Interviewer: The target is soluble lytic murein transglycosylase from Pseudomonas, possibly just one domain of it.

Its sequence: MKPFIIALALCGVCSAVEAEMPPPAYQRAGLQGGVPPAVLYAVAKVESNFKIKIGTYPWPWTLNIKGQGYFFATRGEACEAALKGLQQHGKYGVDIGLTQQNWGWVGSQHYAHPCDALSPNDNLQTAAIELRKCFEKEGDWVRAAGCYHRPAGGEPARRYRAIFNKRYIQVIGGN

The starting 65-residue minibinder: MDFFNSDSSGKDRKANKKRMKELRKMLDEIKATLSKSSPLGLYIAAAKVLAKKGAIDEEILSALE

A model of the two together, with the target as the first chain:
Amino acid sequence: MKPFIIALALCGVCSAVEAEMPPPAYQRAGLQGGVPPAVLYAVAKVESNFKIKIGTYPWPWTLNIKGQGYFFATRGEACEAALKGLQQHGKYGVDIGLTQQNWGWVGSQHYAHPCDALSPNDNLQTAAIELRKCFEKEGDWVRAAGCYHRPAGGEPARRYRAIFNKRYIQVIGGN
Amino acid sequence: MDFFNSDSSGKDRKANKKRMKELRKMLDEIKATLSKSSPLGLYIAAAKVLAKKGAIDEEILSALE
Repeated sequence: MKPFIIALALCGVCSAVEAEMPPPAYQRAGLQGGVPPAVLYAVAKVESNFKIKIGTYPWPWTLNIKGQGYFFATRGEACEAALKGLQQHGKYGVDIGLTQQNWGWVGSQHYAHPCDALSPNDNLQTAAIELRKCFEKEGDWVRAAGCYHRPAGGEPARRYRAIFNKRYIQVIGGN
Repeated sequence: MDFFNSDSSGKDRKANKKRMKELRKMLDEIKATLSKSSPLGLYIAAAKVLAKKGAIDEEILSALE
């Protein structure tokens, strides 16, 4: 008798993905800003998606410059690249840090200097403020994440909501 | 570092990409020497090791703790 019956039984019981507890930094910023930590963490995972073999994690030294993504090992390197990107492409041309804050639309309202947005704690704090504003407008955290990414709405916001929701489900341990 | 100068910007971008590829490799290799834990816990432990060695800016710890 072949043991294939055991293999079938194991396949039939697979269910939920194990939850990923947000690091304490996300709990602090989320609670202070009135945003669920899992929402803030899922936004950061989508926005600064640093990939290694065991998973995808937020990365503070992340830039998007005119649609191209860059990761840096240090804040100083990221700062130099951000300033150069802003010089070449203008204040709307660079998204900065853990939650990819556009300098012209978001960062310039919160920071005196663009490289201040590379502070991990300050970036999360600003993201929580902006997400809370979006939630008060949208009434739902998935739509709030779309609003965070694209306040004007439309297909870019809808695409982002799908990506965010998949990541958010993984964070909270659901399917 | 002149990241976006047309004569040298490609060289700087290539050098940074190579450094980050090497960093990912170091993160993956260090995890093999650590206790088994959740994937997130393993990443945090590996990042702390590399930050203390100067391979990552130590300020990354403020996002992990």

How does the design sit?

Designer: All structures and binding outcomes here are model predictions, not assay measurements. The binder's first helix lies along target F50 to I54 and Y70 to A73, and its second meets target Y57. Binder D57 and the third helix cover target W59 to W61 and R75, while two phenylalanines near the binder's N-terminus reach toward target K84.

Interviewer: What does L40K/I60V/E65Y do to this working design?

Designer: It is predicted to be strongly deleterious, and no reliable placement emerges. Binder L40 originally rests against target E20, P23 and Y57, and binder I60 against target W59 and P60. Adding charge to one contact and trimming the other could both hurt.

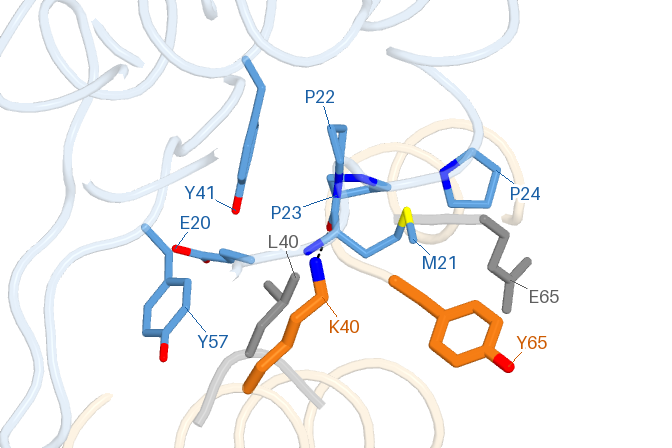
L40K and E65Y near target E20, P23 and Y57, with old side chains gray, new ones orange and target residues blue. The close-ups each come from a single predicted structure, whose polar contacts are dashed; the text counts only contacts that most of the models share.

Interviewer: And L23I/R24K?

Designer: The pair is predicted to be neutral and isn't kept. Binder residue 23 trades target W59 for A73. Lysine reproduces arginine's contacts with target F50, I52 and the K51 backbone.

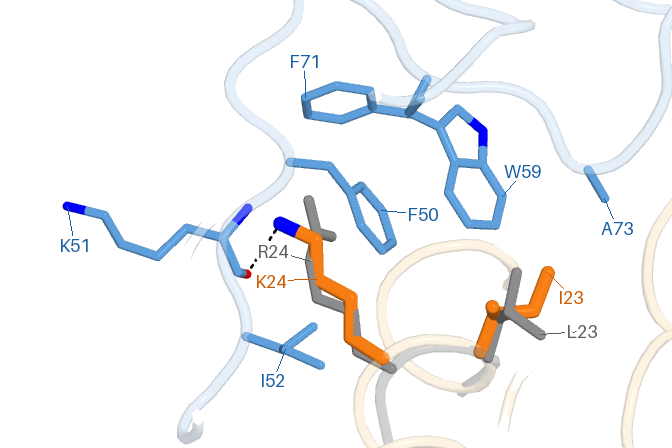
L23I and R24K with target F50, K51, I52, W59 and A73.

Interviewer: How about F4W/Y43F?

Designer: That is predicted to be very damaging. The tryptophan reaches more of the target, including Y70 and F72, and binder F43 adds target W59. However, backbone hydrogen bonds to target A73 and A25 disappear, so the extra bulk may disturb the fit elsewhere.

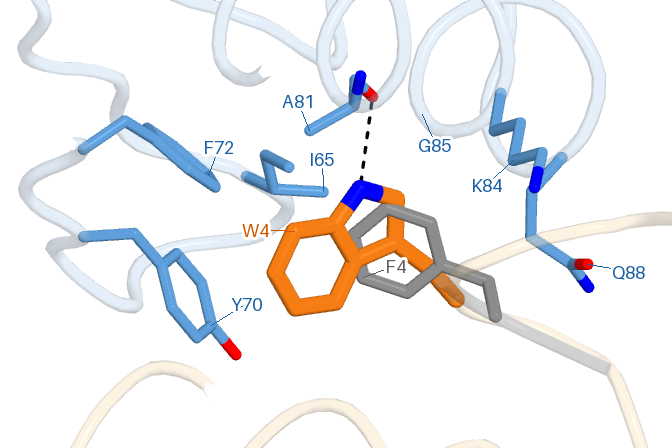
F4W among target I65, Y70, F72, A81 and K84.

Interviewer: What happens with F4Q/N16Q/D28E?

Designer: Together they are predicted to be highly deleterious. Binder Q16 and E28 preserve their predecessors' contacts, whereas Q4 lets go of target I65, K84 and Q88. That makes the missing phenylalanine the likeliest cause.

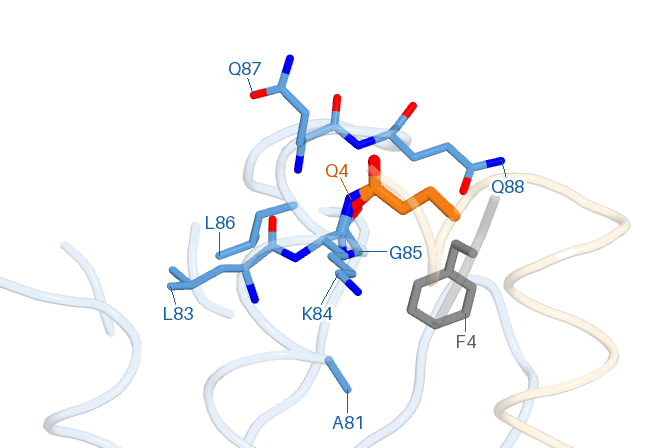
F4Q near target A81, K84 and Q88.

Interviewer: And P39Y/L40S, in the second helix?

Designer: This round is predicted to be severely damaging, with no dependable bound arrangement. Binder P39 and L40 both engage target Y57 in the working design. Serine offers little nonpolar surface there, though replacing proline could also matter.

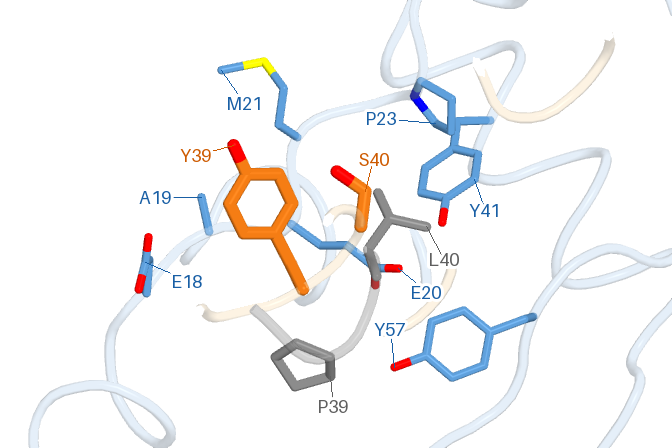
P39Y and L40S near target E20, P23 and Y57.

Interviewer: What about D2P/F3Y?

Designer: It is predicted to be sharply deleterious. Binder F3 nestles against target Y70, F72 and A81, but tyrosine only grazes target K84. Either its hydroxyl or the stiff neighboring proline may pull the ring away.

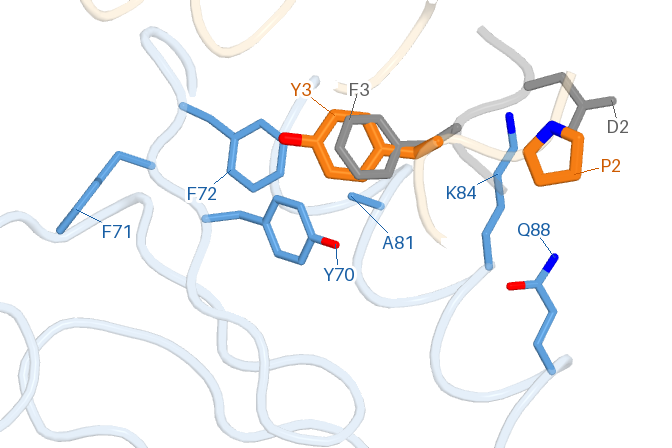
D2P and F3Y near target Y70, F72, A81 and K84.

Interviewer: How does L40V/S62M/L64M fare?

Designer: The set is predicted to be very damaging. The shorter valine no longer reaches target P23, and binder M62 takes over from binder E59 against target P120. Binder M64 stays peripheral. Lost reach at 40 is one plausible cause.

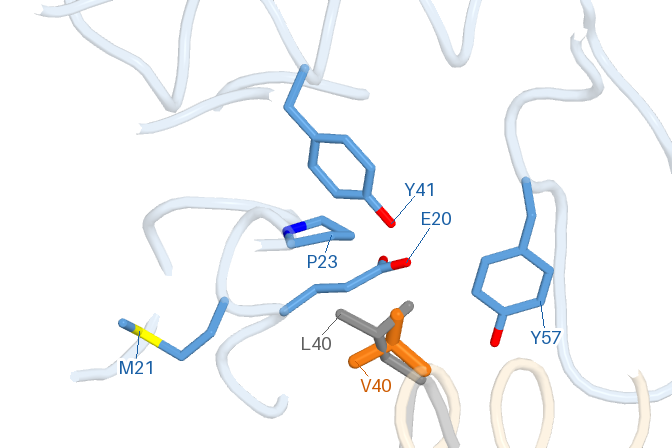
L40V beside target E20, P23 and Y57.

Interviewer: And K31M/Y43F?

Designer: This pair is predicted to be beneficial and enters the working design. Methionine adds target I52 to the existing I54 contact, and phenylalanine again adds target W59. Nonpolar side chains plausibly suit this greasy patch, despite lost backbone bonds to target Y57 and A73. The result also points suspicion at F4W in the earlier pairing.

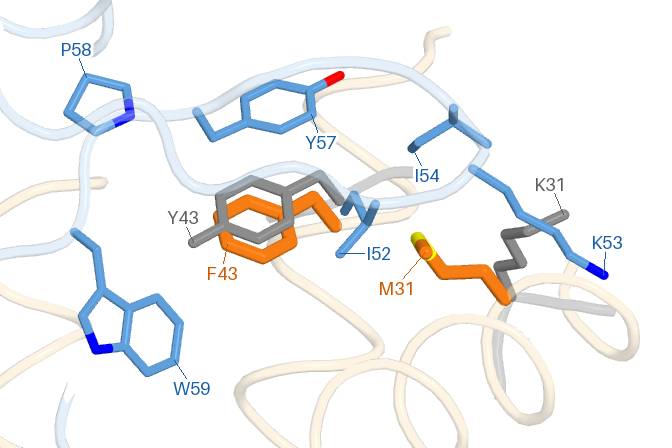
K31M and Y43F against target I52, I54, Y57 and W59.

Interviewer: What does I56L/L64S do?

Designer: It is predicted to be strongly deleterious. Binder L56 keeps target W59 and adds A73, while residue 64 still only skims the target. Binder D57 loses its hydrogen bond to target W61, but the contacts hardly explain so large a drop.

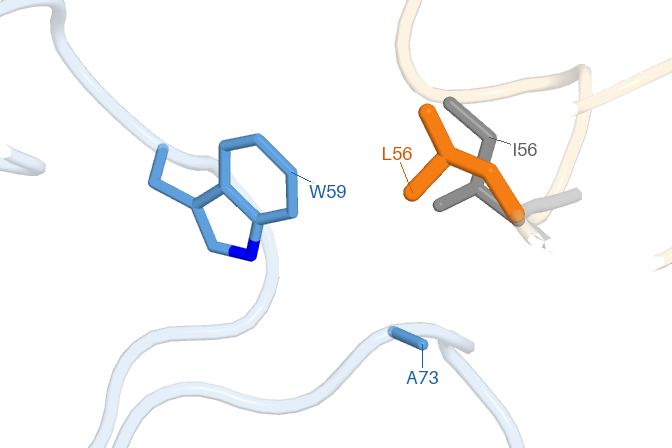
I56L beside target W59 and A73.

Interviewer: And D57L/E59Q?

Designer: Those edits are predicted to be highly damaging. Binder D57's hydrogen bonds to target W61 and the R75 backbone vanish, as does binder E59's salt bridge to target R75, and the binder shifts. The two acids probably help fix its position.

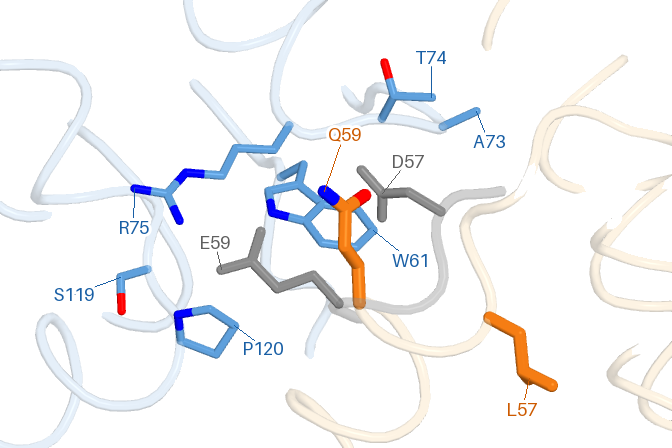
D57L and E59Q near target W61, T74 and R75.

Interviewer: What about L23I/L64F/E65R?

Designer: The combination is predicted to be advantageous, and all three are carried forward. Binder F64 settles against target P23 and P58, where leucine made only glancing contact, and aromatic rings often pair well with prolines. Binder I23 again moves to target A73, and R65 retains the backbone bonds to target A25 and R28. F64 is the likeliest contributor, though it isn't isolated.

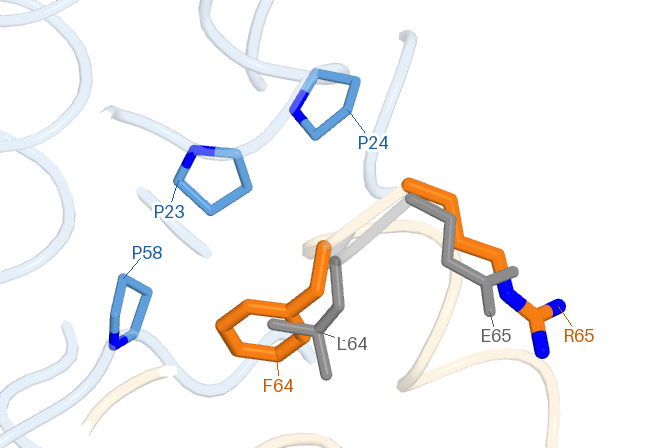
L64F and E65R near target P23, P24 and P58.

Interviewer: And A15L/R24K/T33K?

Designer: They are predicted to be tolerated, without a gain, so the working design stands. Binder residues 15 and 33 stay clear of the target. Binder K24 keeps arginine's contacts and adds target F71.

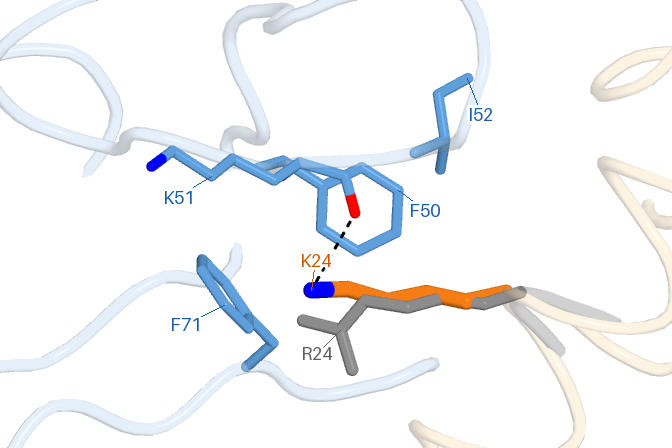
R24K with target F50, K51, I52 and F71.

Interviewer: How about R13W/L40Y/R65W?

Designer: That is predicted to be deleterious. Binder W13 spreads from target Y70 onto I65, F72 and A81, but Y40 gives up target E20 and Y57. Binder F64 also loses target P58, and binder D2 approaches the like-charged target E80. These costs may outweigh the added contact.

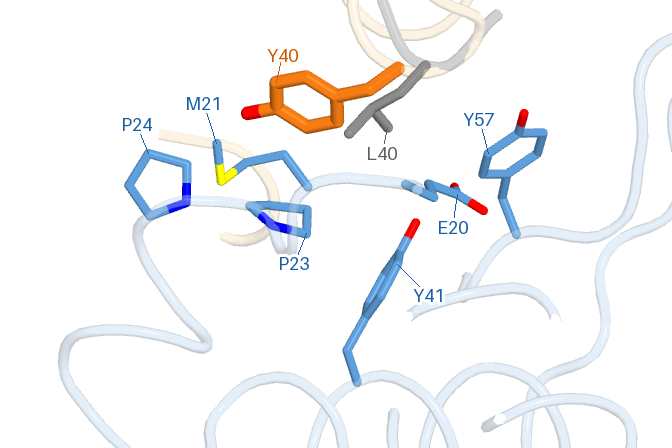
L40Y near target E20, P23 and Y57.

Interviewer: What comes of M31I/F43D/F64R?

Designer: It is predicted to be severely damaging, and the binder sits differently. Binder I31 retains only target I54, while both charged replacements disengage. Aspartate is presumably a poor substitute for a ring surrounded by target F50, I52, Y57 and W59.

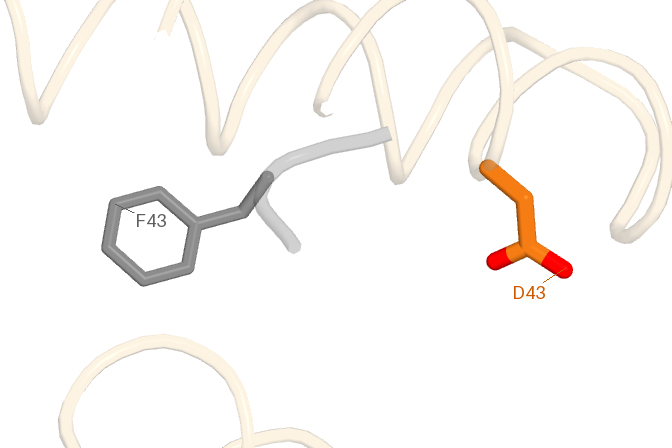
F43D with the old binder overlaid on the new pose, and no target residue near enough to draw.

Interviewer: And K17R/M20I/R65K?

Designer: This round is predicted to be neutral and isn't adopted. Binder I20 loses target W59 and A73 but holds F50, F71 and F72, which apparently suffices. Binder R17 just brushes target Y70, and K65 keeps the backbone bonds.

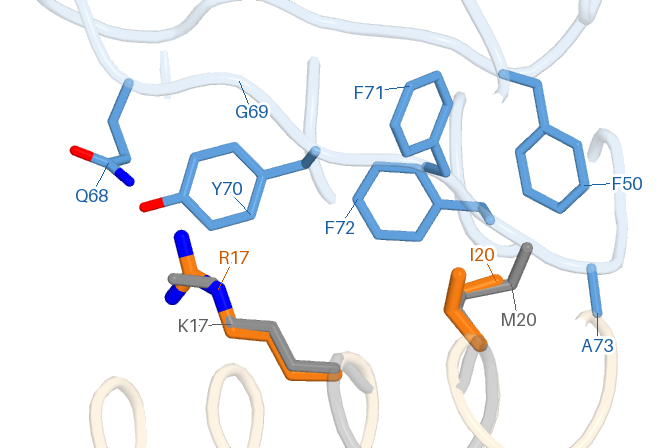
K17R and M20I near target F50, Y70, F71 and F72.

Interviewer: What about S37N/I56R?

Designer: The pair is predicted to be strongly deleterious, leaving the binder's placement uncertain. Binder S37 is marginal to the interface, but I56 lies against target W59 and A73, where a long charged side chain may fit poorly.

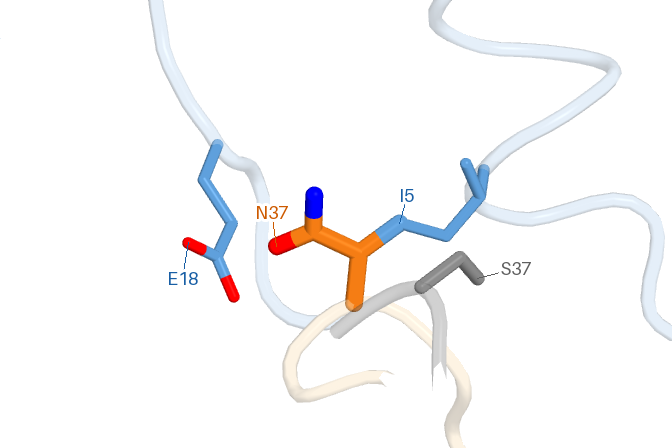
S37N near target I5 and E18.

Interviewer: And R13A/R19Q/D57K?

Designer: Those are predicted to be very damaging. Binder residue 13 loses target Y70, and residue 19 its salt bridge to target E77. Binder K57 still touches target W61 and T74, but forms none of aspartate's hydrogen bonds and puts positive charge near target R75. Any of these could contribute.

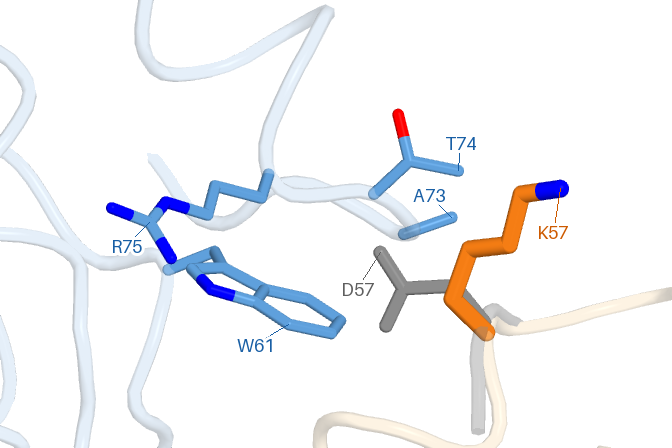
D57K beside target W61, A73, T74 and R75.

Interviewer: How does R24K/A55V/R65Q fare?

Designer: It is predicted to be neutral, so nothing is carried forward. Binder K24 again preserves its contacts, and V55 remains at the edge of target A73. Binder Q65 bonds through its backbone, which probably explains why several side chains serve there.

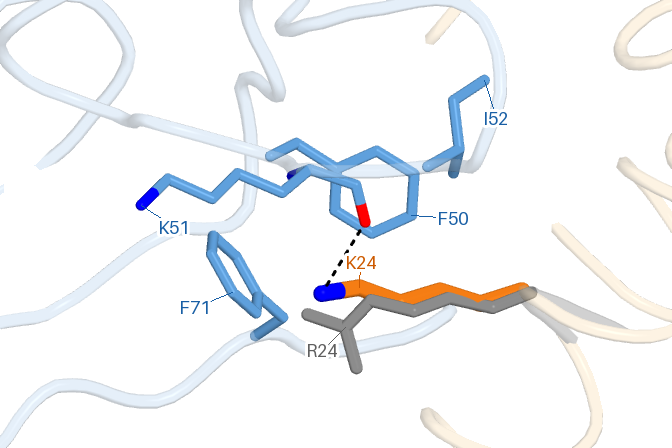
R24K beside target F50, K51, I52 and F71.

Interviewer: Which design is best overall?

Designer: The one carrying L23I/K31M/Y43F/L64F/E65R. It is predicted to be far better than the start, with a confidently modelled interface.

Its sequence: MDFFNSDSSGKDRKANKKRMKEIRKMLDEIMATLSKSSPLGLFIAAAKVLAKKGAIDEEILSAFR

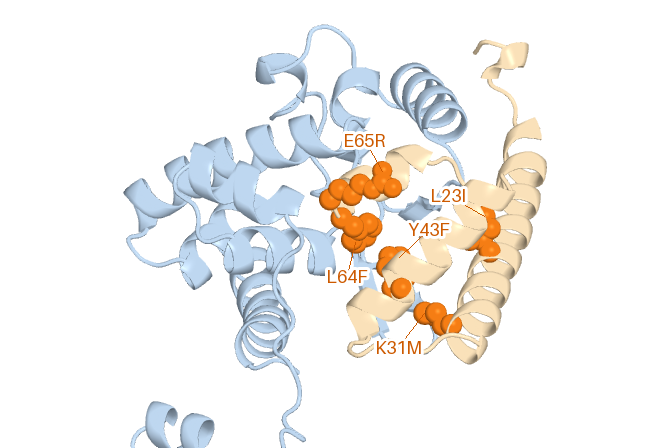
The whole final complex, with the target pale blue, the binder pale orange and side chains changed from the start as orange spheres.

Interviewer: What does this target want from a binder?

Designer: The predictions favor nonpolar side chains across target F50, I52, I54, Y57 and W59, supplied by binder M20, L27, M31, F43, I56 and I60. They also favor leucine at binder 40 and phenylalanine at 64, around target P23. On the polar side, they favor keeping binder D57 and E59 by target W61 and R75, and binder R19 opposite target E77.

Binder 24 accepts arginine or lysine, 20 accepts isoleucine, and 65 accepts arginine, lysine or glutamine. Changes to binder F3 or F4 accompany predicted losses, although neither is a main contact in the final model. The predictions argue against charging the nonpolar contacts, removing the two acids, or adding bulk merely to touch more of the target. Since the edits come in groups, each single-position preference remains an inference.